# Shaping a nanobody against a divalent cation tolerance protein

The starting design is a nanobody (VHH) that sets all three of its binding loops against the periplasmic divalent cation tolerance protein from Salinarimonadaceae. Every structure and binding outcome described here is predicted by computation, not measured.

Target sequence: MDQPLFVYTTFPDVQTARRIAGLLVAEKLCACLNLLPGMHALYRHDGAVAEDTEVAAIVKTRAALADAVEARIRDAHPYDTPVFFRIDVTTADAATRAWLMAETGAT

Starting nanobody: QVQLQESGGGSVQAGGSLKLSCAASGRGFSNYNFGWFRQAPGQDREFVATIDFNGDTKYADSVKGRFTISRDNAKNTGYLQMNSLKPEDTAVYYCAAFRRKSARTPDYSYYWGQGTQVTVSS

Folding the sequences together gives this model.
Amino acid sequence: MDQPLFVYTTFPDVQTARRIAGLLVAEKLCACLNLLPGMHALYRHDGAVAEDTEVAAIVKTRAALADAVEARIRDAHPYDTPVFFRIDVTTADAATRAWLMAETGAT
Amino acid sequence: QVQLQESGGGSVQAGGSLKLSCAASGRGFSNYNFGWFRQAPGQDREFVATIDFNGDTKYADSVKGRFTISRDNAKNTGYLQMNSLKPEDTAVYYCAAFRRKSARTPDYSYYWGQGTQVTVSS
Repeated sequence: MDQPLFVYTTFPDVQTARRIAGLLVAEKLCACLNLLPGMHALYRHDGAVAEDTEVAAIVKTRAALADAVEARIRDAHPYDTPVFFRIDVTTADAATRAWLMAETGAT
Repeated sequence: QVQLQESGGGSVQAGGSLKLSCAASGRGFSNYNFGWFRQAPGQDREFVATIDFNGDTKYADSVKGRFTISRDNAKNTGYLQMNSLKPEDTAVYYCAAFRRKSARTPDYSYYWGQGTQVTVSS
């Protein structure tokens, strides 16, 4: 039995994020993709703290599709190496689980 | 990895026009910013025009109003329409595809064509 899974990634701007999210939803690679604009990323670069503003994204999908989701985003992403984290979903209510499975073609 | 090849260079009289093309091969041309740069003898390579992955354009002041950058992502091709050419436009023109390396660095990867000569005679 497949499990709900979130893929976390980031995009440089809302226009890019909306375009790629639309591709994933239309291709049934996720049930939904949450886009959170105005995210400040702080990280070390050349011995100093660099800062960017990006769009954080949570892809609501299922474990069996995680590789395909990442590959699809990588193919359309404007970075050489986009960031991906997988976040296990311990539980979801029955209606949410059923919706996620139906919208990703697991019926 | 994107590979680029320019075409359309040549000689033209001042006031004339040329259209450069840049054919991309490899995956994901539409994900890259695209640009034209030029290098005259004894000079550093200089920015001419860019069009980013969202379609936004920028031009060097010296070419604004005379040059138009465009791209056709379906054909994996970028273009530079050069009008009202002047002798000072004489240079080797390079196309480039470039994009940010990752969310973990502000650094960019650049992929360059081999260059095409443009010569504008008076």

Residues are numbered sequentially along each chain, not by an antibody scheme.

CDR3 supplies most of the interface. Its backbone pairs with a target loop at Asp80 and Thr81, while its Arg99 and Arg100 form salt bridges with target Asp80 and Asp52, respectively. In CDR2, Phe53 rests against target Pro12 and Pro78, and Asn54 hydrogen-bonds to target Asp13. CDR1 meets the target around Asp75.

Each trial modifies the baseline, the best design so far, and is compared with it.

## Trial 1: G28R/R104W

Q: What happens when CDR1 gains an arginine and CDR3 trades one for tryptophan?

A: G28R/R104W ranks higher and becomes the baseline. Gly28 has no steady contact, whereas Arg28 forms a salt bridge with target Asp75. Trp104 replaces a hydrogen bond to target Thr81 with packing against Thr81 and Val83. Either charge pairing or nonpolar contact could explain the gain.

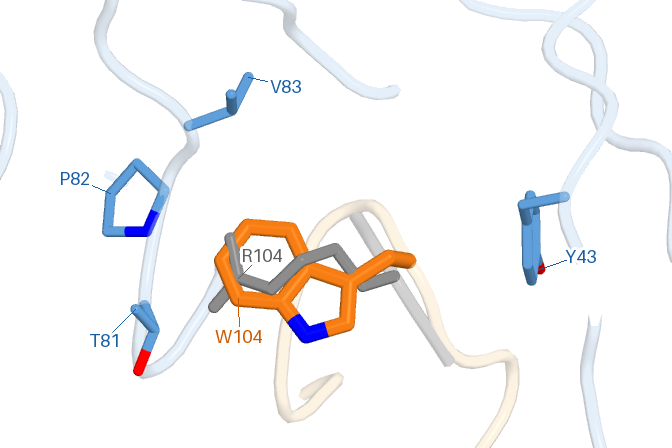
R104W is shown with the old side chain in gray, the new one in orange, and target Tyr43, Thr81, Pro82 and Val83 in blue. Here and below, any dashes link polar atoms that lie close in one sampled model; a bond that most other predictions lack is treated as absent in the text.

## Trial 2: S102L

Q: How does leucine fare in place of a small CDR3 serine?

A: S102L is predicted to bind worse, so Ser102 stays. Both residues touch target Thr81, but binder Trp104 leaves Thr81 and picks up target Tyr43 and Glu54. The bulkier leucine may displace the tryptophan.

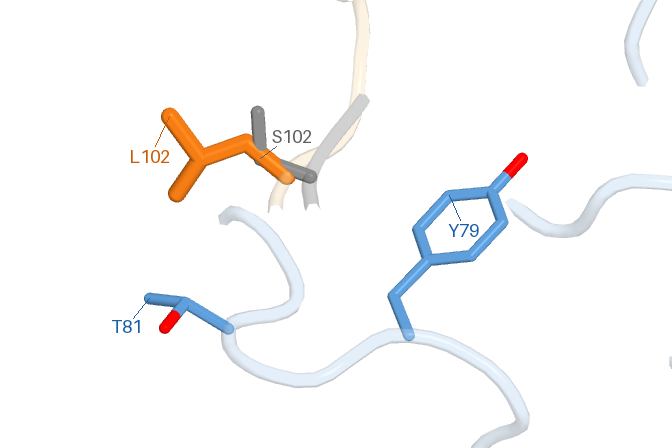
S102L is shown beside target Tyr79 and Thr81.

## Trial 3: R28Y/D107P

Q: What follows from tyrosine in CDR1 and proline in CDR3?

A: The predicted effect of R28Y/D107P is negative, and neither is kept. Tyr28 lies against target Asp75 without arginine's salt bridge, while Pro107 contacts target His45 more fully than aspartate does. The lost charge pair is a plausible cost, though proline could also constrain the loop unfavorably.

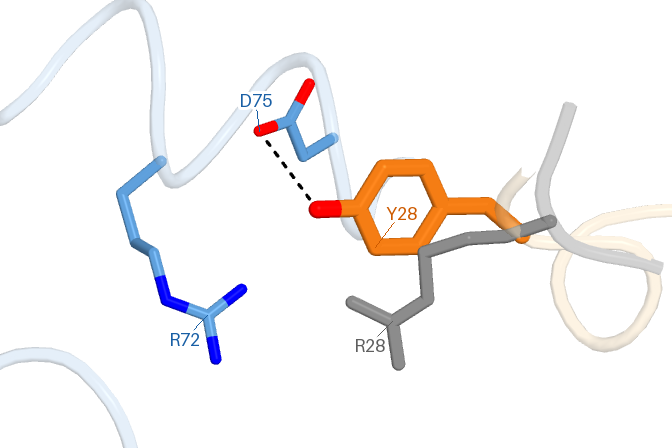
R28Y is shown near target Arg72 and Asp75.

## Trial 4: N54L

Q: Does a nonpolar side chain suit position 54 in CDR2?

A: N54L ranks lower and is dropped. Leucine touches target Asp13 and Gln15 but cannot reproduce asparagine's hydrogen bond to Asp13. That carboxylate probably prefers a polar neighbor.

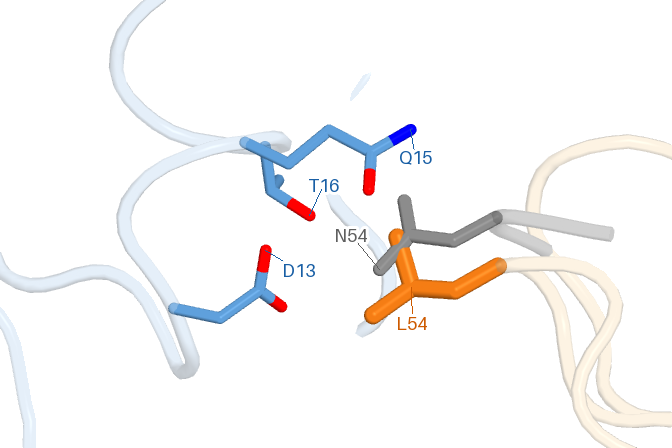
N54L is shown with target Asp13, Gln15 and Thr16.

## Trial 5: F53Y/T105D

Q: What comes of adding a hydroxyl in CDR2 and an acid in CDR3?

A: F53Y/T105D is predicted to bind better, and both substitutions carry forward. Tyr53 keeps the ring's contact with target Pro78 and trades contact with Thr16 for a hydrogen bond to Asp13. Residue 105 only grazes target Tyr43 and His45 in either form. Binder Ala103 also gains a backbone hydrogen bond with target Thr81. The new bonds may explain the gain, but neither substitution is tested alone.

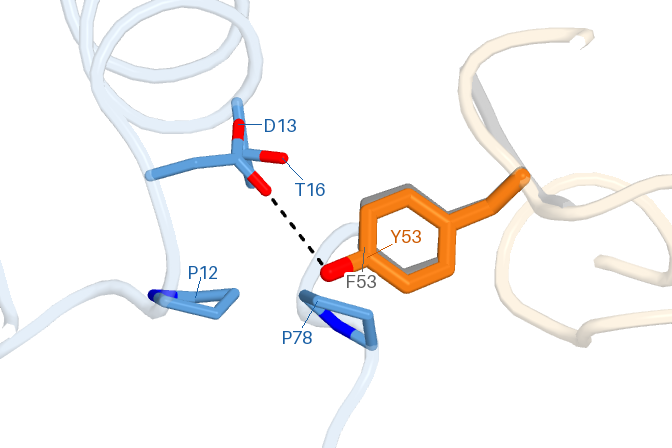
F53Y is shown among target Pro12, Asp13, Thr16 and Pro78.

## Trial 6: R100L/Y111F

Q: How does CDR3 respond to two less polar side chains?

A: R100L/Y111F ranks far lower and is discarded. Leu100 retains contact with target Tyr79 and the backbone bond to Asp80, but loses arginine's salt bridge to Asp52 and hydrogen bond to Tyr43. Phe111 gives up only a faint contact with target Asp80, making Arg100 the likelier loss to matter. Binder Ala103 also loses its hold on target Thr81 and Val83.

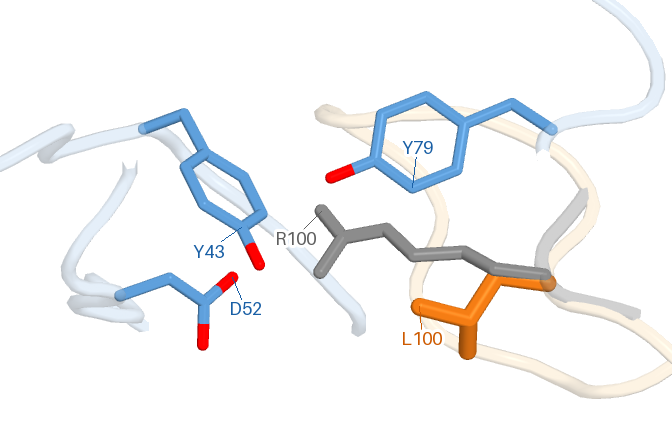
R100L is shown with target Tyr43, Asp52 and Tyr79.

## Trial 7: S102N/D105Q

Q: What do two amide side chains do in CDR3?

A: S102N/D105Q has a negative predicted effect, leaving the baseline unchanged. Residue 102 still touches target Thr81, and residue 105 still skims Tyr43 and His45. The cost appears indirect: binder Ala103 loses its backbone bond to target Thr81 and its contact with Val83, while binder Trp104 slips off Thr81.

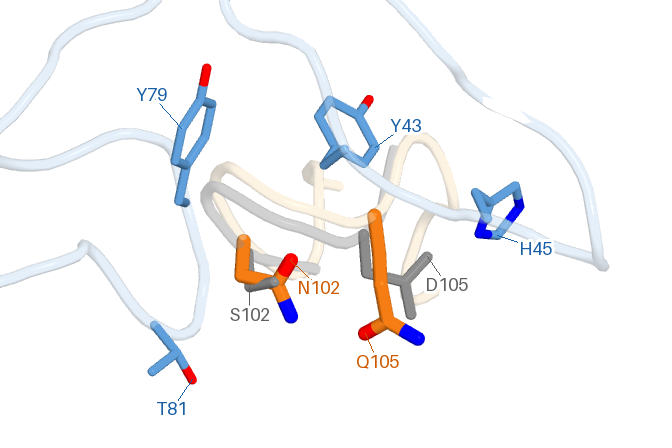
S102N/D105Q is shown with target Tyr43, His45, Tyr79 and Thr81.

## Trial 8: Y53L

Q: How does leucine compare with the CDR2 tyrosine?

A: Y53L is predicted to bind worse, so Tyr53 remains. Leucine reaches target Pro78 but offers Asp13 no hydrogen bond. A new bond from binder Tyr111 to target Asp80 apparently cannot make up for the missing ring and hydroxyl.

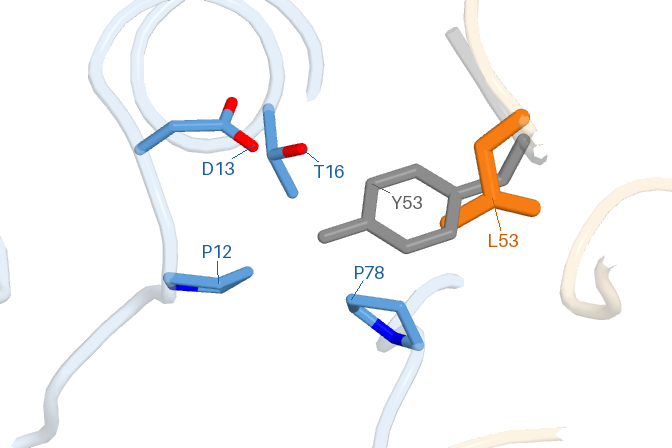
Y53L is shown among target Pro12, Asp13, Thr16 and Pro78.

## Trial 9: R99N

Q: What if Arg99 in CDR3 becomes a short, neutral amide?

A: R99N ranks lower and is set aside. Arginine stretches along target Pro78, Tyr79 and Asp80, bonding to the His77 backbone and pairing with Asp80's charge. Asparagine reaches only Pro78, hydrogen-bonding to its backbone, and binder Arg28 loses its salt bridge to target Asp75. Reduced coverage of the target loop may be the cost.

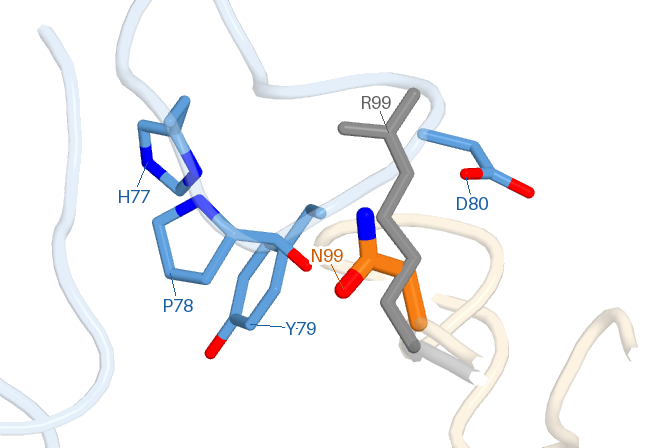
R99N is shown beside target His77, Pro78, Tyr79 and Asp80.

## Trial 10: R99I

Q: What if the same arginine becomes a branched hydrocarbon?

A: The predicted effect of R99I is positive, and it joins the baseline. Isoleucine gives up the salt bridge and hydrogen bond but, unlike asparagine, still covers target Pro78, Tyr79 and Asp80. This suggests that packing matters more here than charge. Meanwhile, binder Arg28 moves from target Asp75 to the Arg74 backbone.

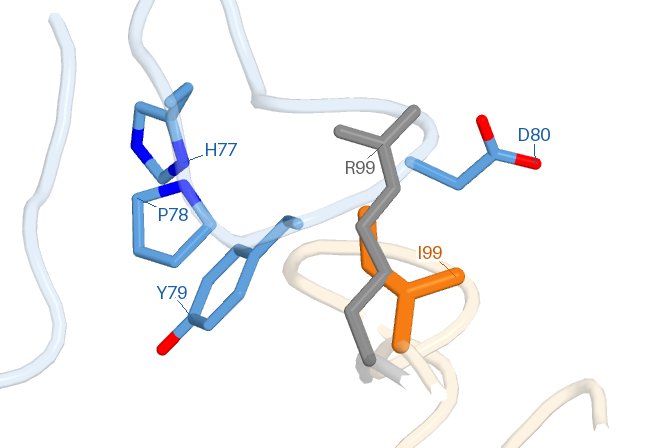
R99I is shown beside target His77, Pro78, Tyr79 and Asp80.

## Trial 11: Y53K/W104I

Q: How do lysine and isoleucine perform in place of two aromatic residues?

A: Y53K/W104I is predicted to bind far worse, and both rings stay. Lys53 scarcely reaches target Pro78 and loses tyrosine's contacts with Pro12 and Asp13. Ile104 meets target Tyr43 instead of Thr81 and Val83. Binder Asn54 also loses its bond to Asp13. With two patches disturbed, the cost cannot be assigned to one substitution.

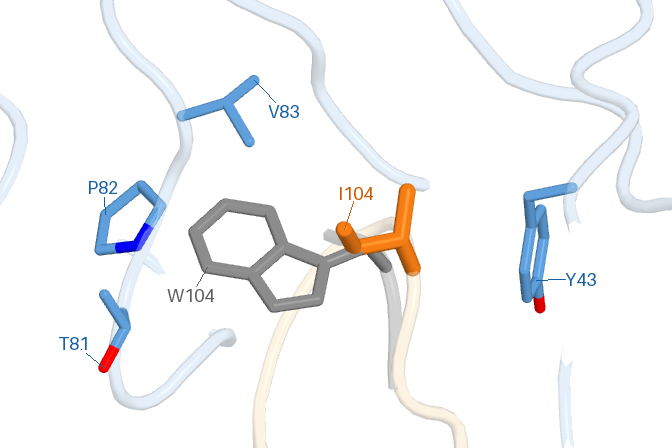
W104I is shown with target Tyr43, Thr81, Pro82 and Val83.

## Trial 12: N54Y/I99T

Q: What results from tyrosine at position 54 and threonine at 99?

A: N54Y/I99T ranks far lower and is not retained. Tyr54 hydrogen-bonds to target Thr16 as well as Asp13, but neighboring Tyr53 loses its own Asp13 bond. Thr99 replaces isoleucine's broad packing with a bond to the target's Pro78 backbone. The added hydrogen bonds seemingly do not offset these losses.

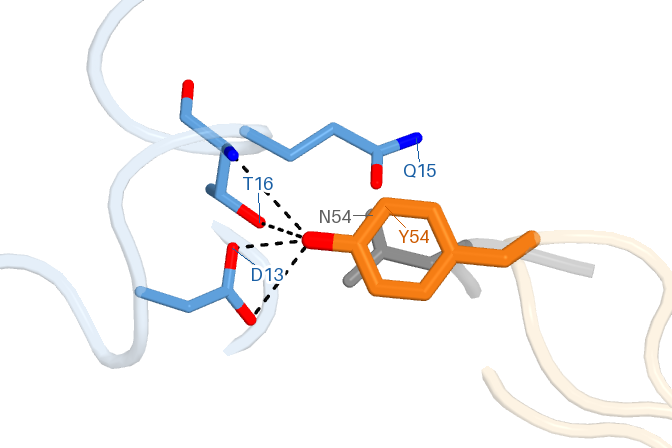
N54Y is shown with target Asp13, Gln15 and Thr16.

## Trial 13: Y53L/D107K

Q: How does leucine at position 53 combine with a charge reversal in CDR3?

A: For Y53L/D107K the predicted effect is negative, and the baseline holds. Asp107 hydrogen-bonds to target His45 but sits near the like charge of Asp46, whereas Lys107 leans on His45 and forms a salt bridge with Asp46. Leu53 loses target Pro12 and Asp13. Since Y53L alone also ranks lower, it could be masking a benefit from lysine, but that remains untested.

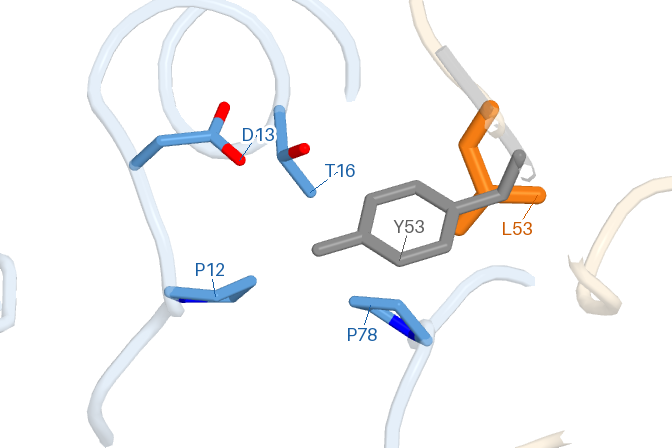
Y53L is shown near target Pro12, Asp13, Thr16 and Pro78.

## Trial 14: N54I/S102L

Q: What happens when CDR2 and CDR3 each gain a nonpolar side chain?

A: N54I/S102L ranks far lower and is dropped. The variant cannot be placed reliably on the target, so its contacts offer no explanation. It replaces Asn54, which bonds to target Asp13, and Ser102, which touches target Thr81.

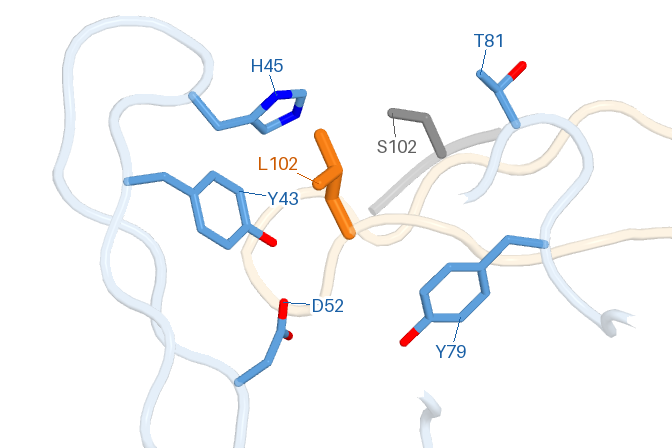
S102L is shown near target Tyr43, His45, Asp52, Tyr79 and Thr81, with the variant laid onto the earlier design's pose.

## Trial 15: Y53V/N54T

Q: Do compact, branched side chains suit CDR2?

A: Y53V/N54T has a strongly negative predicted effect, and neither carries forward. Val53 still touches target Pro78 and Thr54 still touches Gln15, but the Pro12 contact and the hydrogen bonds to Asp13 disappear. This supports a role for Asp13 as CDR2's anchor.

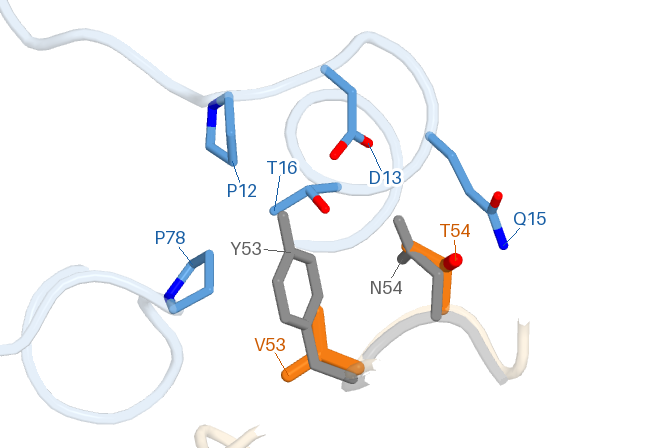
Y53V/N54T is shown with target Pro12, Asp13, Gln15, Thr16 and Pro78.

## Trial 16: R28Y/I99H

Q: What do aromatic rings do at positions 28 and 99?

A: R28Y/I99H is predicted to bind far worse, so the baseline stands. In that baseline, Arg28 bonds to the target backbone at Arg74, His77 and Tyr79 and forms a salt bridge with Asp80. Tyr28 merely rests against Asp75. His99 keeps isoleucine's contacts and adds a hydrogen bond to Asp80, so the lost arginine network is the likelier cause, though histidine may contribute.

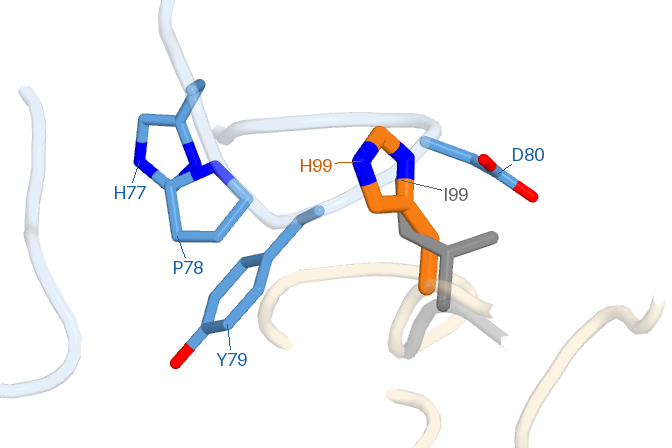
I99H is shown beside target His77, Pro78, Tyr79 and Asp80.

## Trial 17: S102F

Q: How does phenylalanine fare at position 102?

A: S102F ranks lower, and serine is kept. Phenylalanine touches target Thr81 as serine does, but binder Trp104 loses its contact there. The same loss in trials 2 and 7 suggests that larger residues at 102 crowd the tryptophan.

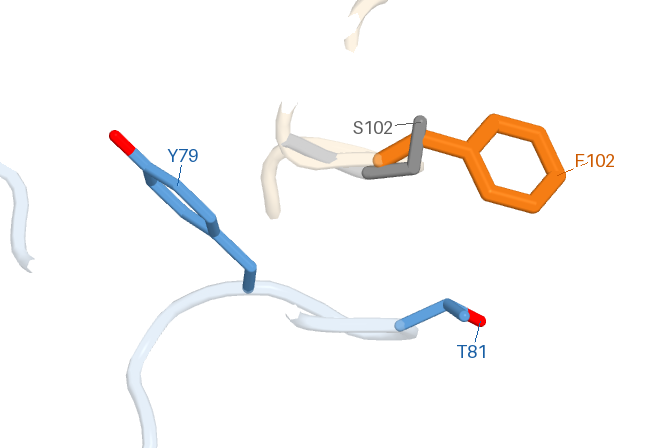
S102F is shown beside target Tyr79 and Thr81.

## The design with G28R/F53Y/R99I/R104W/T105D

The best design overall combines the substitutions from trials 1, 5 and 10. It ranks far higher than the start, and its interface is predicted with confidence.

Final nanobody: QVQLQESGGGSVQAGGSLKLSCAASGRRFSNYNFGWFRQAPGQDREFVATIDYNGDTKYADSVKGRFTISRDNAKNTGYLQMNSLKPEDTAVYYCAAFIRKSAWDPDYSYYWGQGTQVTVSS

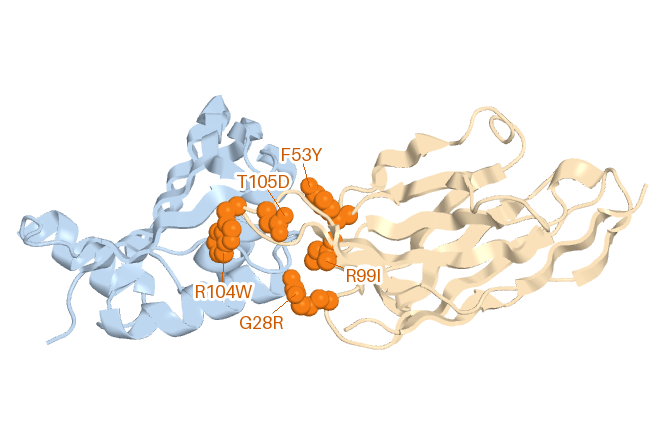
The whole final complex is shown with the target in pale blue, the binder in pale orange, and side chains that differ from the start as orange spheres.

## What this target wants from a binder

The predictions favor a binder that covers the target loop from His77 to Val83. At binder position 99, isoleucine's nonpolar packing is preferred to arginine or asparagine, and it is the only gain traced to a single substitution. The favored design also places a broad Trp104 against target Thr81 and Val83, with a small Ser102 nearby and CDR3's backbone bonded along the loop.

Around this core, the predictions favor polar partners for the target's acids. Binder Arg100 reaches target Asp52 and Tyr43, and binder Arg28 reaches Asp80 and the nearby backbone, although the evidence for both arginines, as for Trp104, comes from paired substitutions. In CDR2, Tyr53 covers the target's prolines and joins Asn54 in hydrogen-bonding to Asp13. Preferences at binder positions 105 and 107 remain unsettled.

The predictions argue against enlarging Ser102, replacing Arg28 or Arg100 with uncharged residues, putting a short polar residue at 99, or giving up CDR2's hydrogen bonds to target Asp13.